Swapping Side Chains on a Nanobody Against a Deinococcus Ester Cyclase

The target was an ester cyclase from Deinococcus: MTEPREVTLAPVHRFYEMYDTHDPGLLDGLLAPEYVGEVNGRRVVGPEAAKGVIGAFLAAFPDVRYGVEETLVEGHRVLTRWRAVATHLGPFEGVPLSARQVTMTGMTLFHIAGERIAALWTVWDVHGLLEQVRP

The starting nanobody, numbered sequentially along its chain, was: EVQLQESGGGLVQAGGSLRLSCAASGSIASAVYVGWYRQAPGKQREVVAVITKNGITNYVDSVKGRFTISRDNAKNTVYLQMNSLKPEDTAVYYCNVQRSVYGPEDEWGKGTLVTVSS

Predicted starting complex, target first:
């Protein structure tokens, strides 16, 4: 069964809007109660855990801005290829804040259920980030 | 465009305290972060402290436990309380405001000199 593209994309657009506004509270009602995320192999279960992980990321990169460069839609699945820019302004992966401008790249696969995100899988280039901020 | 003016610098003995203020000419309530940087003679400007839109504070290790950043959005002012000052804290201190993720909104003050004597 195929959903209209715009209906399937709406939760994904709202997800990236949360990063643009830097308000993890926008995840309320956006993530399904049984949401499961996986980010670089690390499992995140439930909306409250997701808000915690995103909040920690925003503490390190408080001005992060995502640009979605490519979007593929297949049924209830959405794949985005994205690039993000930020300033390294908090501790991250053992590296103290450096104030360096950084570019991050990655891909996120979303599973959409109704108007909510039921799951996502993200792989992004942490190694490339660390090379930009190490002394 | 927002103009920033630092104040509160000066000469202080080691172990002393100073409070820096940064007055903004316009609203900083929507700023994604505000911060303090410092530049010692002959050195690169380095970050000292940042406070995010959501109130999270981050500090460089050399000032943790001694410095406190805060903001008063109603007064459009950013503060840096500096306690237990050391001679190596001697620098020109700059405040910095990033108002938007979508444009070149990186505003800087002119700086205020802090000198910490032995």
């Amino acid at each position: 069964m195929t959903e209209p593209r715009e209906v399937t994309l709406a939760p994904v657009h709202r997800f990236y809007e949360m990063y643009d506004t830097h308000d993890p509270g926008l995840l309320d009602g956006l993530l399904a109660p049984e949401y499961v995320g996986e980010v670089n192999g690390r499992r995140v279960v439930g909306p409250e855990a997701a808000k915690g992980v995103i909040g920690a990321f925003l503490a390190a990169f408080p001005d992060v801005r995502y640009g979605v460069e490519e979007t593929l839609v297949e049924g209830h699945r959405v794949l985005t290829r994205w690039r993000a820019v930020a300033t390294h302004l908090g501790p991250f992966e053992g590296v103290p804040l450096s104030a360096r401008q950084v570019t991050m790249t990655g891909m996120t696969l979303f599973h959409i259920a109704g108007e909510r995100i039921a799951a996502l899988w993200t792989v992004w280039d942490v190694h490339g980030l660390l090379e930009q901020v190490r002394p | 465009e927002v103009q920033l003016q630092e104040s509160g610098g000066g000469l202080v003995q080691a172990g002393g305290s100073l409070r820096l203020s940064c007055a903004a000419s316009g609203s900083i309530a929507s700023a994604v972060y505000v911060g303090w940087y410092r530049q010692a003679p002959g050195k690169q400007r380095e970050v000292v402290a940042v406070i995010t839109k959501n109130g999270i504070t981050n500090y460089v290790d050399s000032v943790k436990g001694r410095f406190t950043i805060s903001r008063d959005n109603a007064k459009n002012t950013v503060y840096l309380q500096m306690n237990s000052l050391k001679p190596e804290d001697t620098a020109v201190y700059y405040c910095n405001v990033q108002r938007s993720v979508y444009g070149p909104e990186d505003e800087w003050g002119k700086g205020t000199l802090v000198t910490v004597s032995s």

All structures and binding changes described here came from computer prediction, not from laboratory measurement.

The first mutant combined V32->N + Y33->V in CDR1 with Y102->E in CDR3, and predicted binding was greatly improved. V32 had only grazed the target's P62 and D63, whereas asparagine hydrogen-bonded to D63, a natural pairing of amide and carboxylate. The smaller valine at 33 let go of target P62 and D63 but kept L89. Glutamate at 102 gave up the tyrosine's contacts with target D20 and R65 and lay against V85. Nearby, the binder's V101 traded a backbone hydrogen bond to target R65 for contact with V85 and A86, and its Q98 bonded to target T87. No single swap could take the credit, and all three entered the working design.

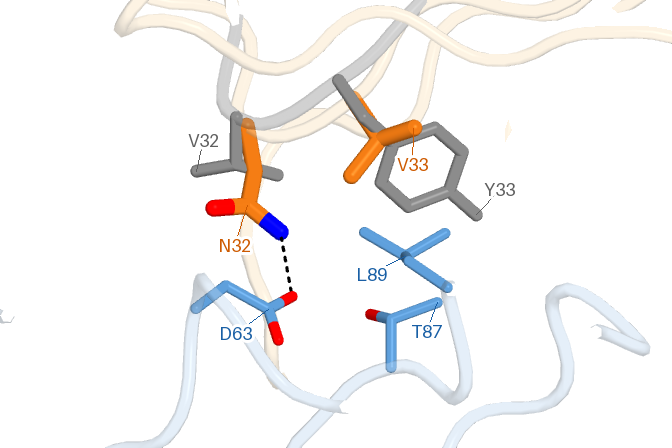
Y33->V and V32->N near target D63, T87 and L89, with the old binder laid onto the new pose, old side chains gray, new ones orange and target residues blue. Here and below, any dashes link polar atoms that lie close in one sampled model; only those that persist from model to model count as bonds in the text.

Next came D106->Q in CDR3, which raised predicted affinity. The aspartate had made no lasting contact, and the glutamine just brushed the target's Q101, while the binder's framework Y37 lost touch with target A99. Those contacts hardly explained the gain, although shedding a negative charge may have helped. Q106 was carried forward.

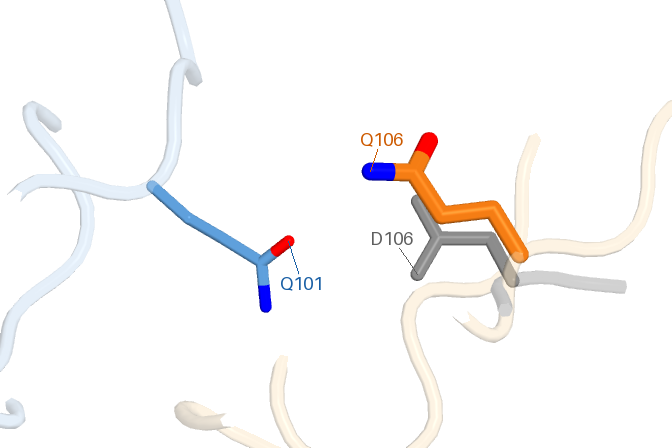
D106->Q beside the target's Q101.

With G103->T, also in CDR3, predicted binding was essentially unchanged. Both residues hydrogen-bonded to the target's Q101 through the backbone, an interaction that needs no particular side chain. The binder's E102 lost its contact with target V85, at no evident cost. The working design kept its glycine.

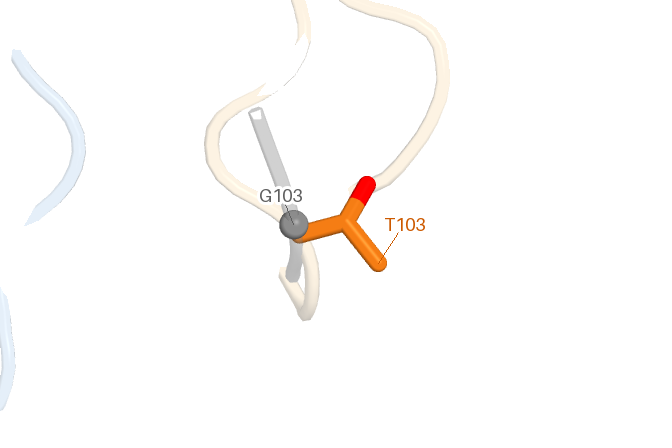
G103->T, with no target residue near enough to be drawn.

The CDR2 pair V50->I + Y59->E was predicted to diminish binding sharply. V50 had rested against the target's L89 and L97, but isoleucine, despite its extra carbon, reached only L89. Binder position 59 skimmed target L97 both before and after. Either a poorer fit between the leucines or a new charge beside them could have been responsible, and neither swap was kept.

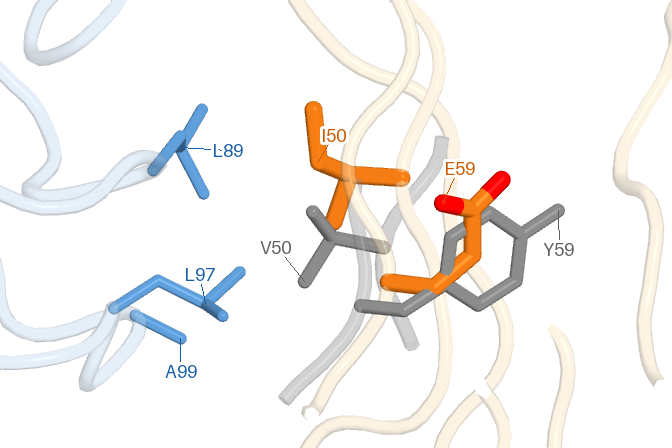
V50->I and Y59->E with target L89, L97 and A99.

Another CDR2 mutant, N58->W + Y59->T, had much lower predicted affinity. N58 had hydrogen-bonded to the backbone of the target's L89. Tryptophan instead leaned on L89 and L97, and threonine at 59 made no sustained contact. The whole binder shifted, its N32 leaving target D63 for Q101 and its V33 coming off L89. A large hydrophobic ring seemed a poor substitute for a small, well-placed amide, though the swap at 59 may have contributed.

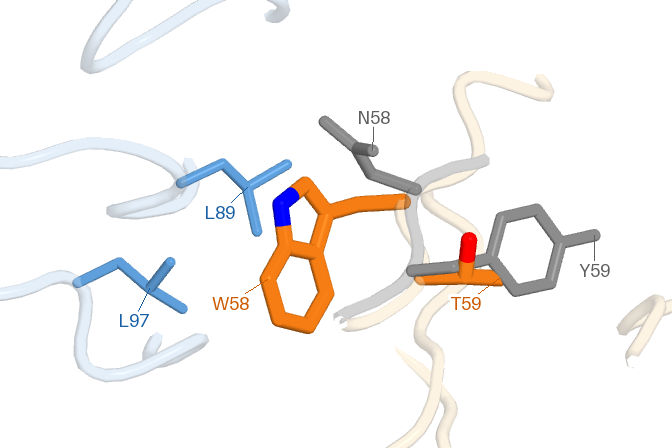
N58->W and Y59->T near target L89 and L97, with the old binder laid onto the new pose.

For V34->A in CDR1, predicted binding was reduced. Neither residue made steady contact with the target, so the interface offered no direct explanation. This position usually points into a nanobody's core, and trimming it may have loosened the support for N32 and V33. The valine stayed.

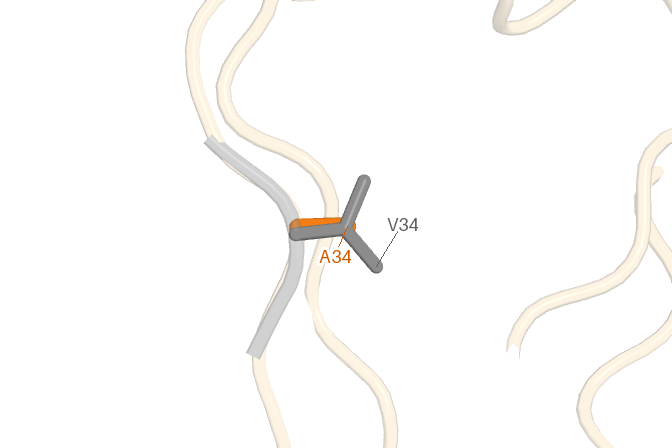
V34->A, with no target residue within drawing range.

The next mutant joined V33->G in CDR1 to V101->F + G103->V in CDR3, and predicted binding fell steeply. The complex could no longer be modelled reliably, so only the old contacts offered clues. Glycine removed the side chain that had touched the target's L89, and phenylalanine put a large ring where valine had fitted against target D63, V85 and A86. Valine at 103 may also have strained a stretch of backbone bonded to target Q101. The working design stood.

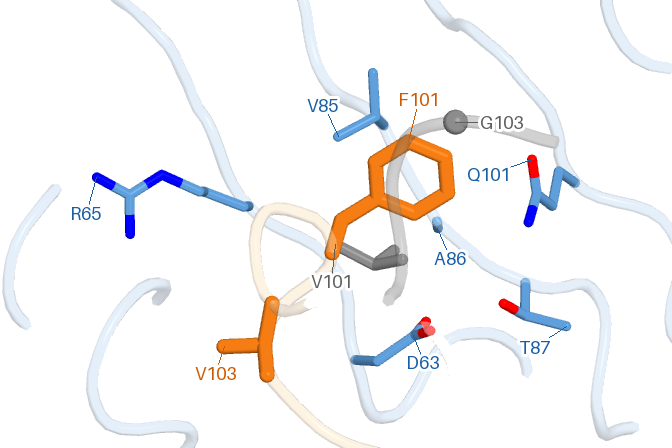
V101->F and G103->V with target D63, R65, V85, A86, T87 and Q101.

With R99->Y + G103->T in CDR3, predicted binding was improved. Position 99 had no steady target contact as either residue, and 103 kept its backbone bond to the target's Q101. The changes appeared around them: the binder's Q98 left target T87 and Q101 to hydrogen-bond with the backbone of A99, and the binder's V101 lost its backbone bond to target Q101. Since G103->T alone had been neutral, the tyrosine was the likelier cause, alone or together with the threonine, perhaps through an effect on loop shape. Both swaps joined the working design.

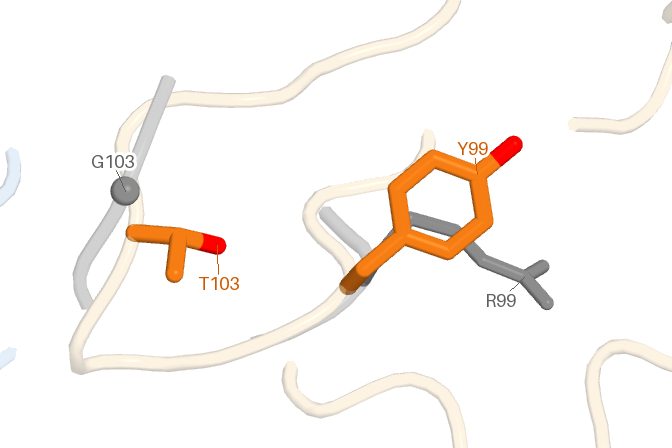
G103->T and R99->Y, with no target residue close enough to appear.

The single CDR3 swap V101->D lowered predicted affinity drastically. Valine had nestled against the target's D63, R65, V85 and A86, while the aspartate mutant could not be placed with any certainty. Although R65 might have offered a charge partner, a carboxylate here would also have faced the acidic D63 and given up water against nonpolar V85 and A86. The site appeared to suit a compact hydrophobic residue, and valine remained.

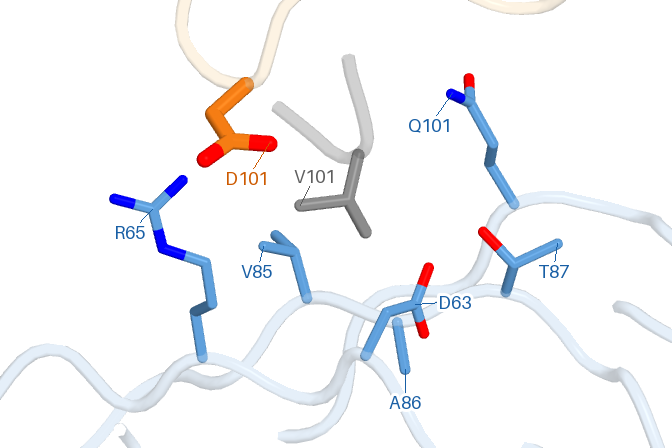
V101->D among target D63, R65, V85, A86, T87 and Q101, with the mutant laid onto the earlier design's pose.

N58->H in CDR2 was predicted to diminish binding greatly. Like tryptophan before it, histidine lay against the target's L89 and L97 and failed to make the hydrogen bond to the L89 backbone. Again the binder shifted, with its N32 and V33 leaving target D63 and L89 for Q101. Because this swap came alone, it tied the loss to position 58, suggesting that the asparagine's bond helped fix the binder's orientation. It was not adopted.

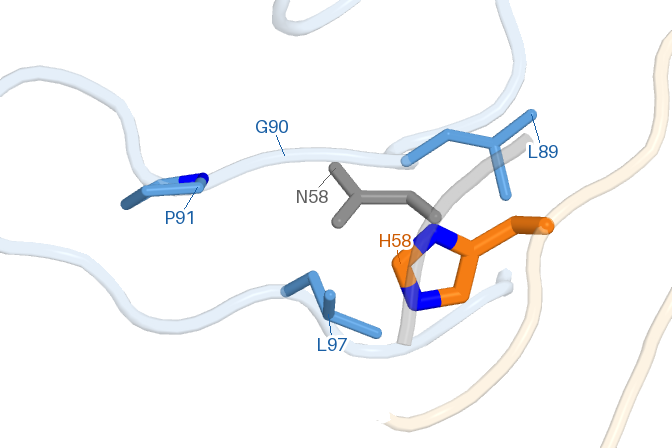
N58->H beside target L89, G90, P91 and L97.

When N58->H + Q98->L paired that swap with one in CDR3, predicted binding was again far below that of the working design. No dependable arrangement of the complex emerged. Leucine had no polar group to reproduce the glutamine's bond to the backbone of target A99. Histidine alone had already caused a large drop, however, so the leucine's share could not be judged, and both were set aside.

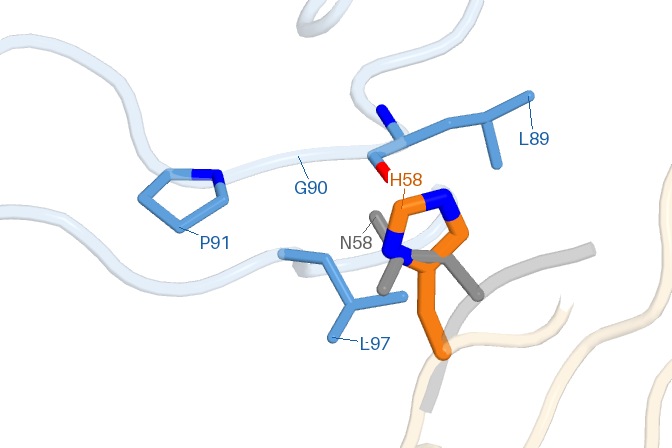
N58->H in the double mutant, with target L89, G90, P91 and L97.

For S100->L in CDR3, predicted affinity was much lower. The serine's backbone had hydrogen-bonded to the target's Q101. With leucine, the backbone bonded to target R65 instead, and the residue pressed against V85, A86 and Q101. The extra contact looked attractive, but V85 and A86 were the surface used by the binder's V101, so the bulkier residue probably pushed the loop out of its preferred alignment. Serine was retained.

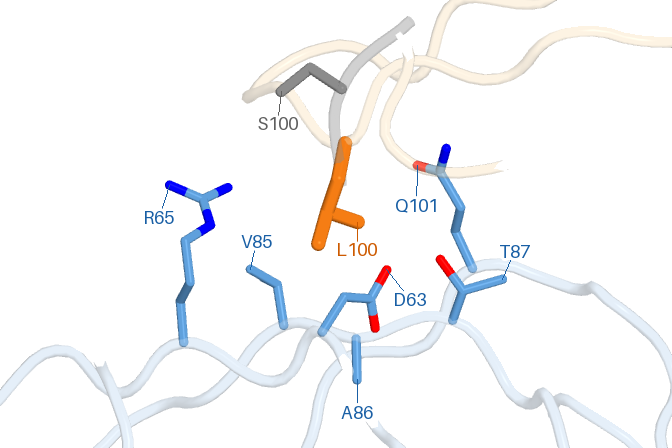
S100->L with target D63, R65, V85, A86, T87 and Q101.

The mutant V33->Y + Q98->K + T103->G restored two starting residues and placed a lysine in CDR3, and predicted binding was strongly reduced. In CDR1, tyrosine touched the target's T87 and L89 just as valine had. Lysine lost the bond to the backbone of target A99, and both it and the glycine merely grazed target Q101. The binder's S100 also lost its backbone bond to that residue. New contacts from the binder's Y37 and N58 did not compensate. The loosened CDR3 was a plausible cause, and the working design was left as it was.

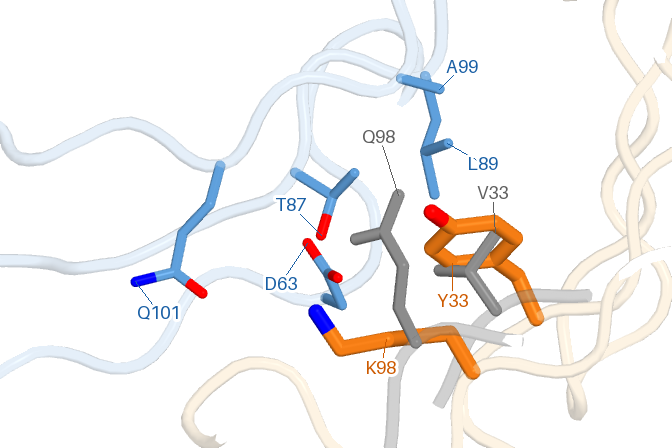
V33->Y and Q98->K near target D63, T87, L89, A99 and Q101.

Combining V50->N in CDR2 with S100->K + V101->S in CDR3 cut predicted binding severely, and the binder's placement became uncertain. Polar residues had replaced both the valine against target L89 and L97 and the valine against target D63, R65, V85 and A86. Lysine also brought a long positive side chain near target R65. Any of these could have been costly, and none was carried forward.

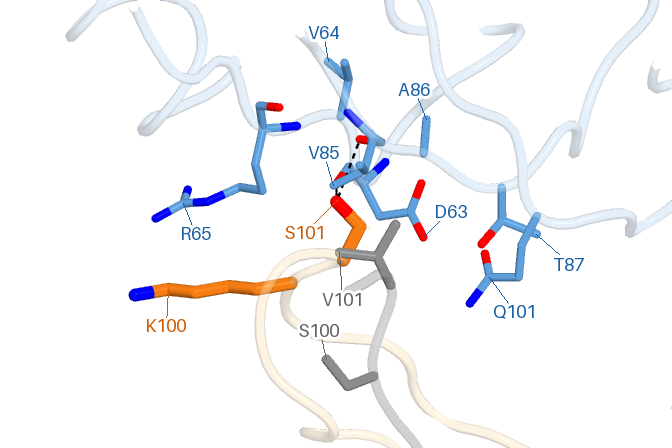
V101->S and S100->K with target D63, V64, R65, V85, A86, T87 and Q101.

T52->S + V101->W, in CDR2 and CDR3, gave much lower predicted affinity. Serine exchanged a glancing contact with the target's L89 for contact with P62. Tryptophan kept only target V85 from the pocket that valine had occupied, and the binder's N32 and Q98 lost their hydrogen bonds to target D63 and A99. The ring was probably too large, in keeping with the phenylalanine mutant, although neither aromatic swap was tried alone. The pair was dropped.

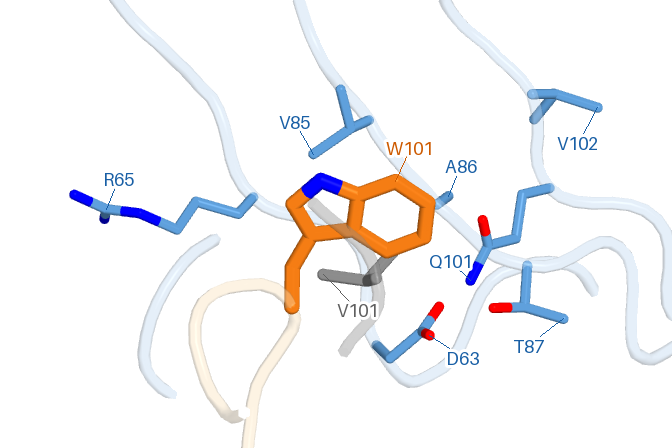
V101->W with target D63, R65, V85, A86, T87, Q101 and V102.

With N32->G in CDR1 + P104->S in CDR3, predicted binding was greatly reduced. Glycine forfeited the hydrogen bond to the target's D63, while serine formed one to target Q101, which proline had only brushed. The binder's Q98 moved from the target's A99 backbone to D63, and its V33 and V47 lost target T87 and S98. The new bonds did not make up the difference, perhaps because both swaps also made their loops more flexible. Neither was kept.

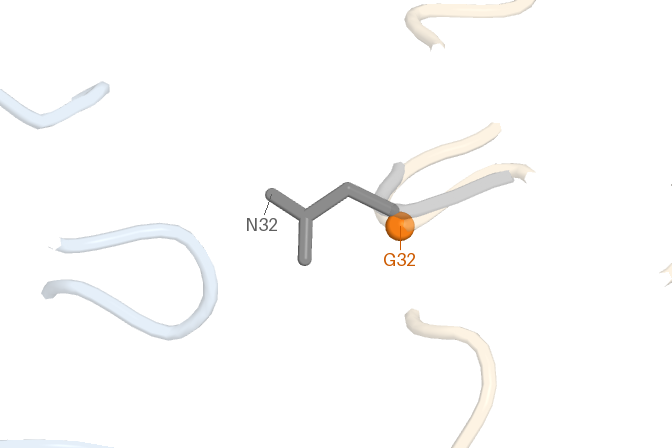
N32->G with the old binder laid onto the new pose and no target residue close enough to be drawn.

The mutant N32->S + N58->D, in CDR1 and CDR2, was predicted to diminish binding heavily, and yielded no trustworthy model of the complex. Serine may have been too short to reach the target's D63 as asparagine had. Aspartate matched asparagine in size but lacked its hydrogen-bond donor, which the L89 backbone of the target may have required. The two effects could not be separated, and both asparagines stayed.

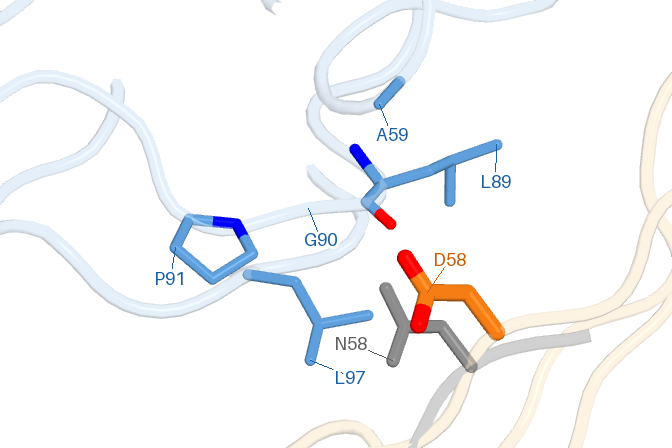
N58->D near target A59, L89, G90, P91 and L97.

The best design overall was therefore the one carrying V32->N + Y33->V + R99->Y + Y102->E + G103->T + D106->Q. Its predicted binding was far above that of the starting nanobody, and its interface was modelled with confidence.

Its sequence was: EVQLQESGGGLVQAGGSLRLSCAASGSIASANVVGWYRQAPGKQREVVAVITKNGITNYVDSVKGRFTISRDNAKNTVYLQMNSLKPEDTAVYYCNVQYSVETPEQEWGKGTLVTVSS

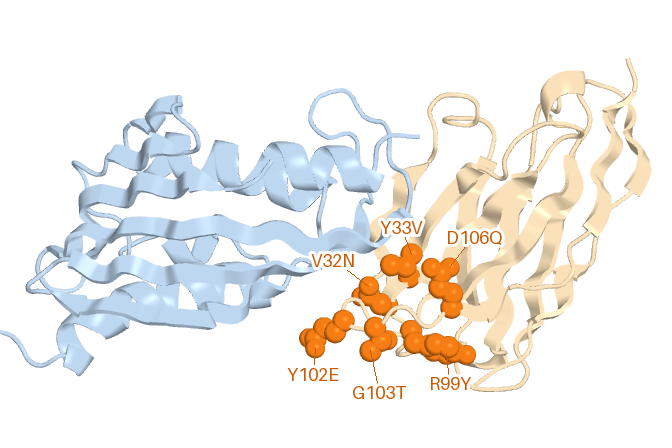
The whole final complex, with the target pale blue, the binder pale orange and side chains that differ from the start as orange spheres.

What the predictions favored was compact hydrophobic contact held in place by well-positioned polar groups. On the target's loop around L89 and L97, that meant valines at binder positions 33, 47, 50 and 60, with asparagine at 58 bonding to the L89 backbone. At the target's D63 it meant a hydrogen-bond donor, asparagine at 32. The pocket of target D63, R65, V85 and A86 suited a small nonpolar residue, valine at 101, and the binder's E102 formed a salt bridge with target R65. Along the target's strand, the binder's Q98 bonded to the A99 backbone, while the backbones of its S100 and T103 bonded to target Q101.

The predictions argued against a ring at binder position 58, bulk at 100, a negative charge at 101 and trimming V34. Less directly, from combined swaps, they also disfavored aromatic residues at 101 and replacing N32, V50 or Q98. Glutamine at 106, and tyrosine at 99 alongside threonine at 103, were favored with little new contact of their own, whereas added contact repeatedly failed to pay when it came at the expense of existing hydrogen bonds.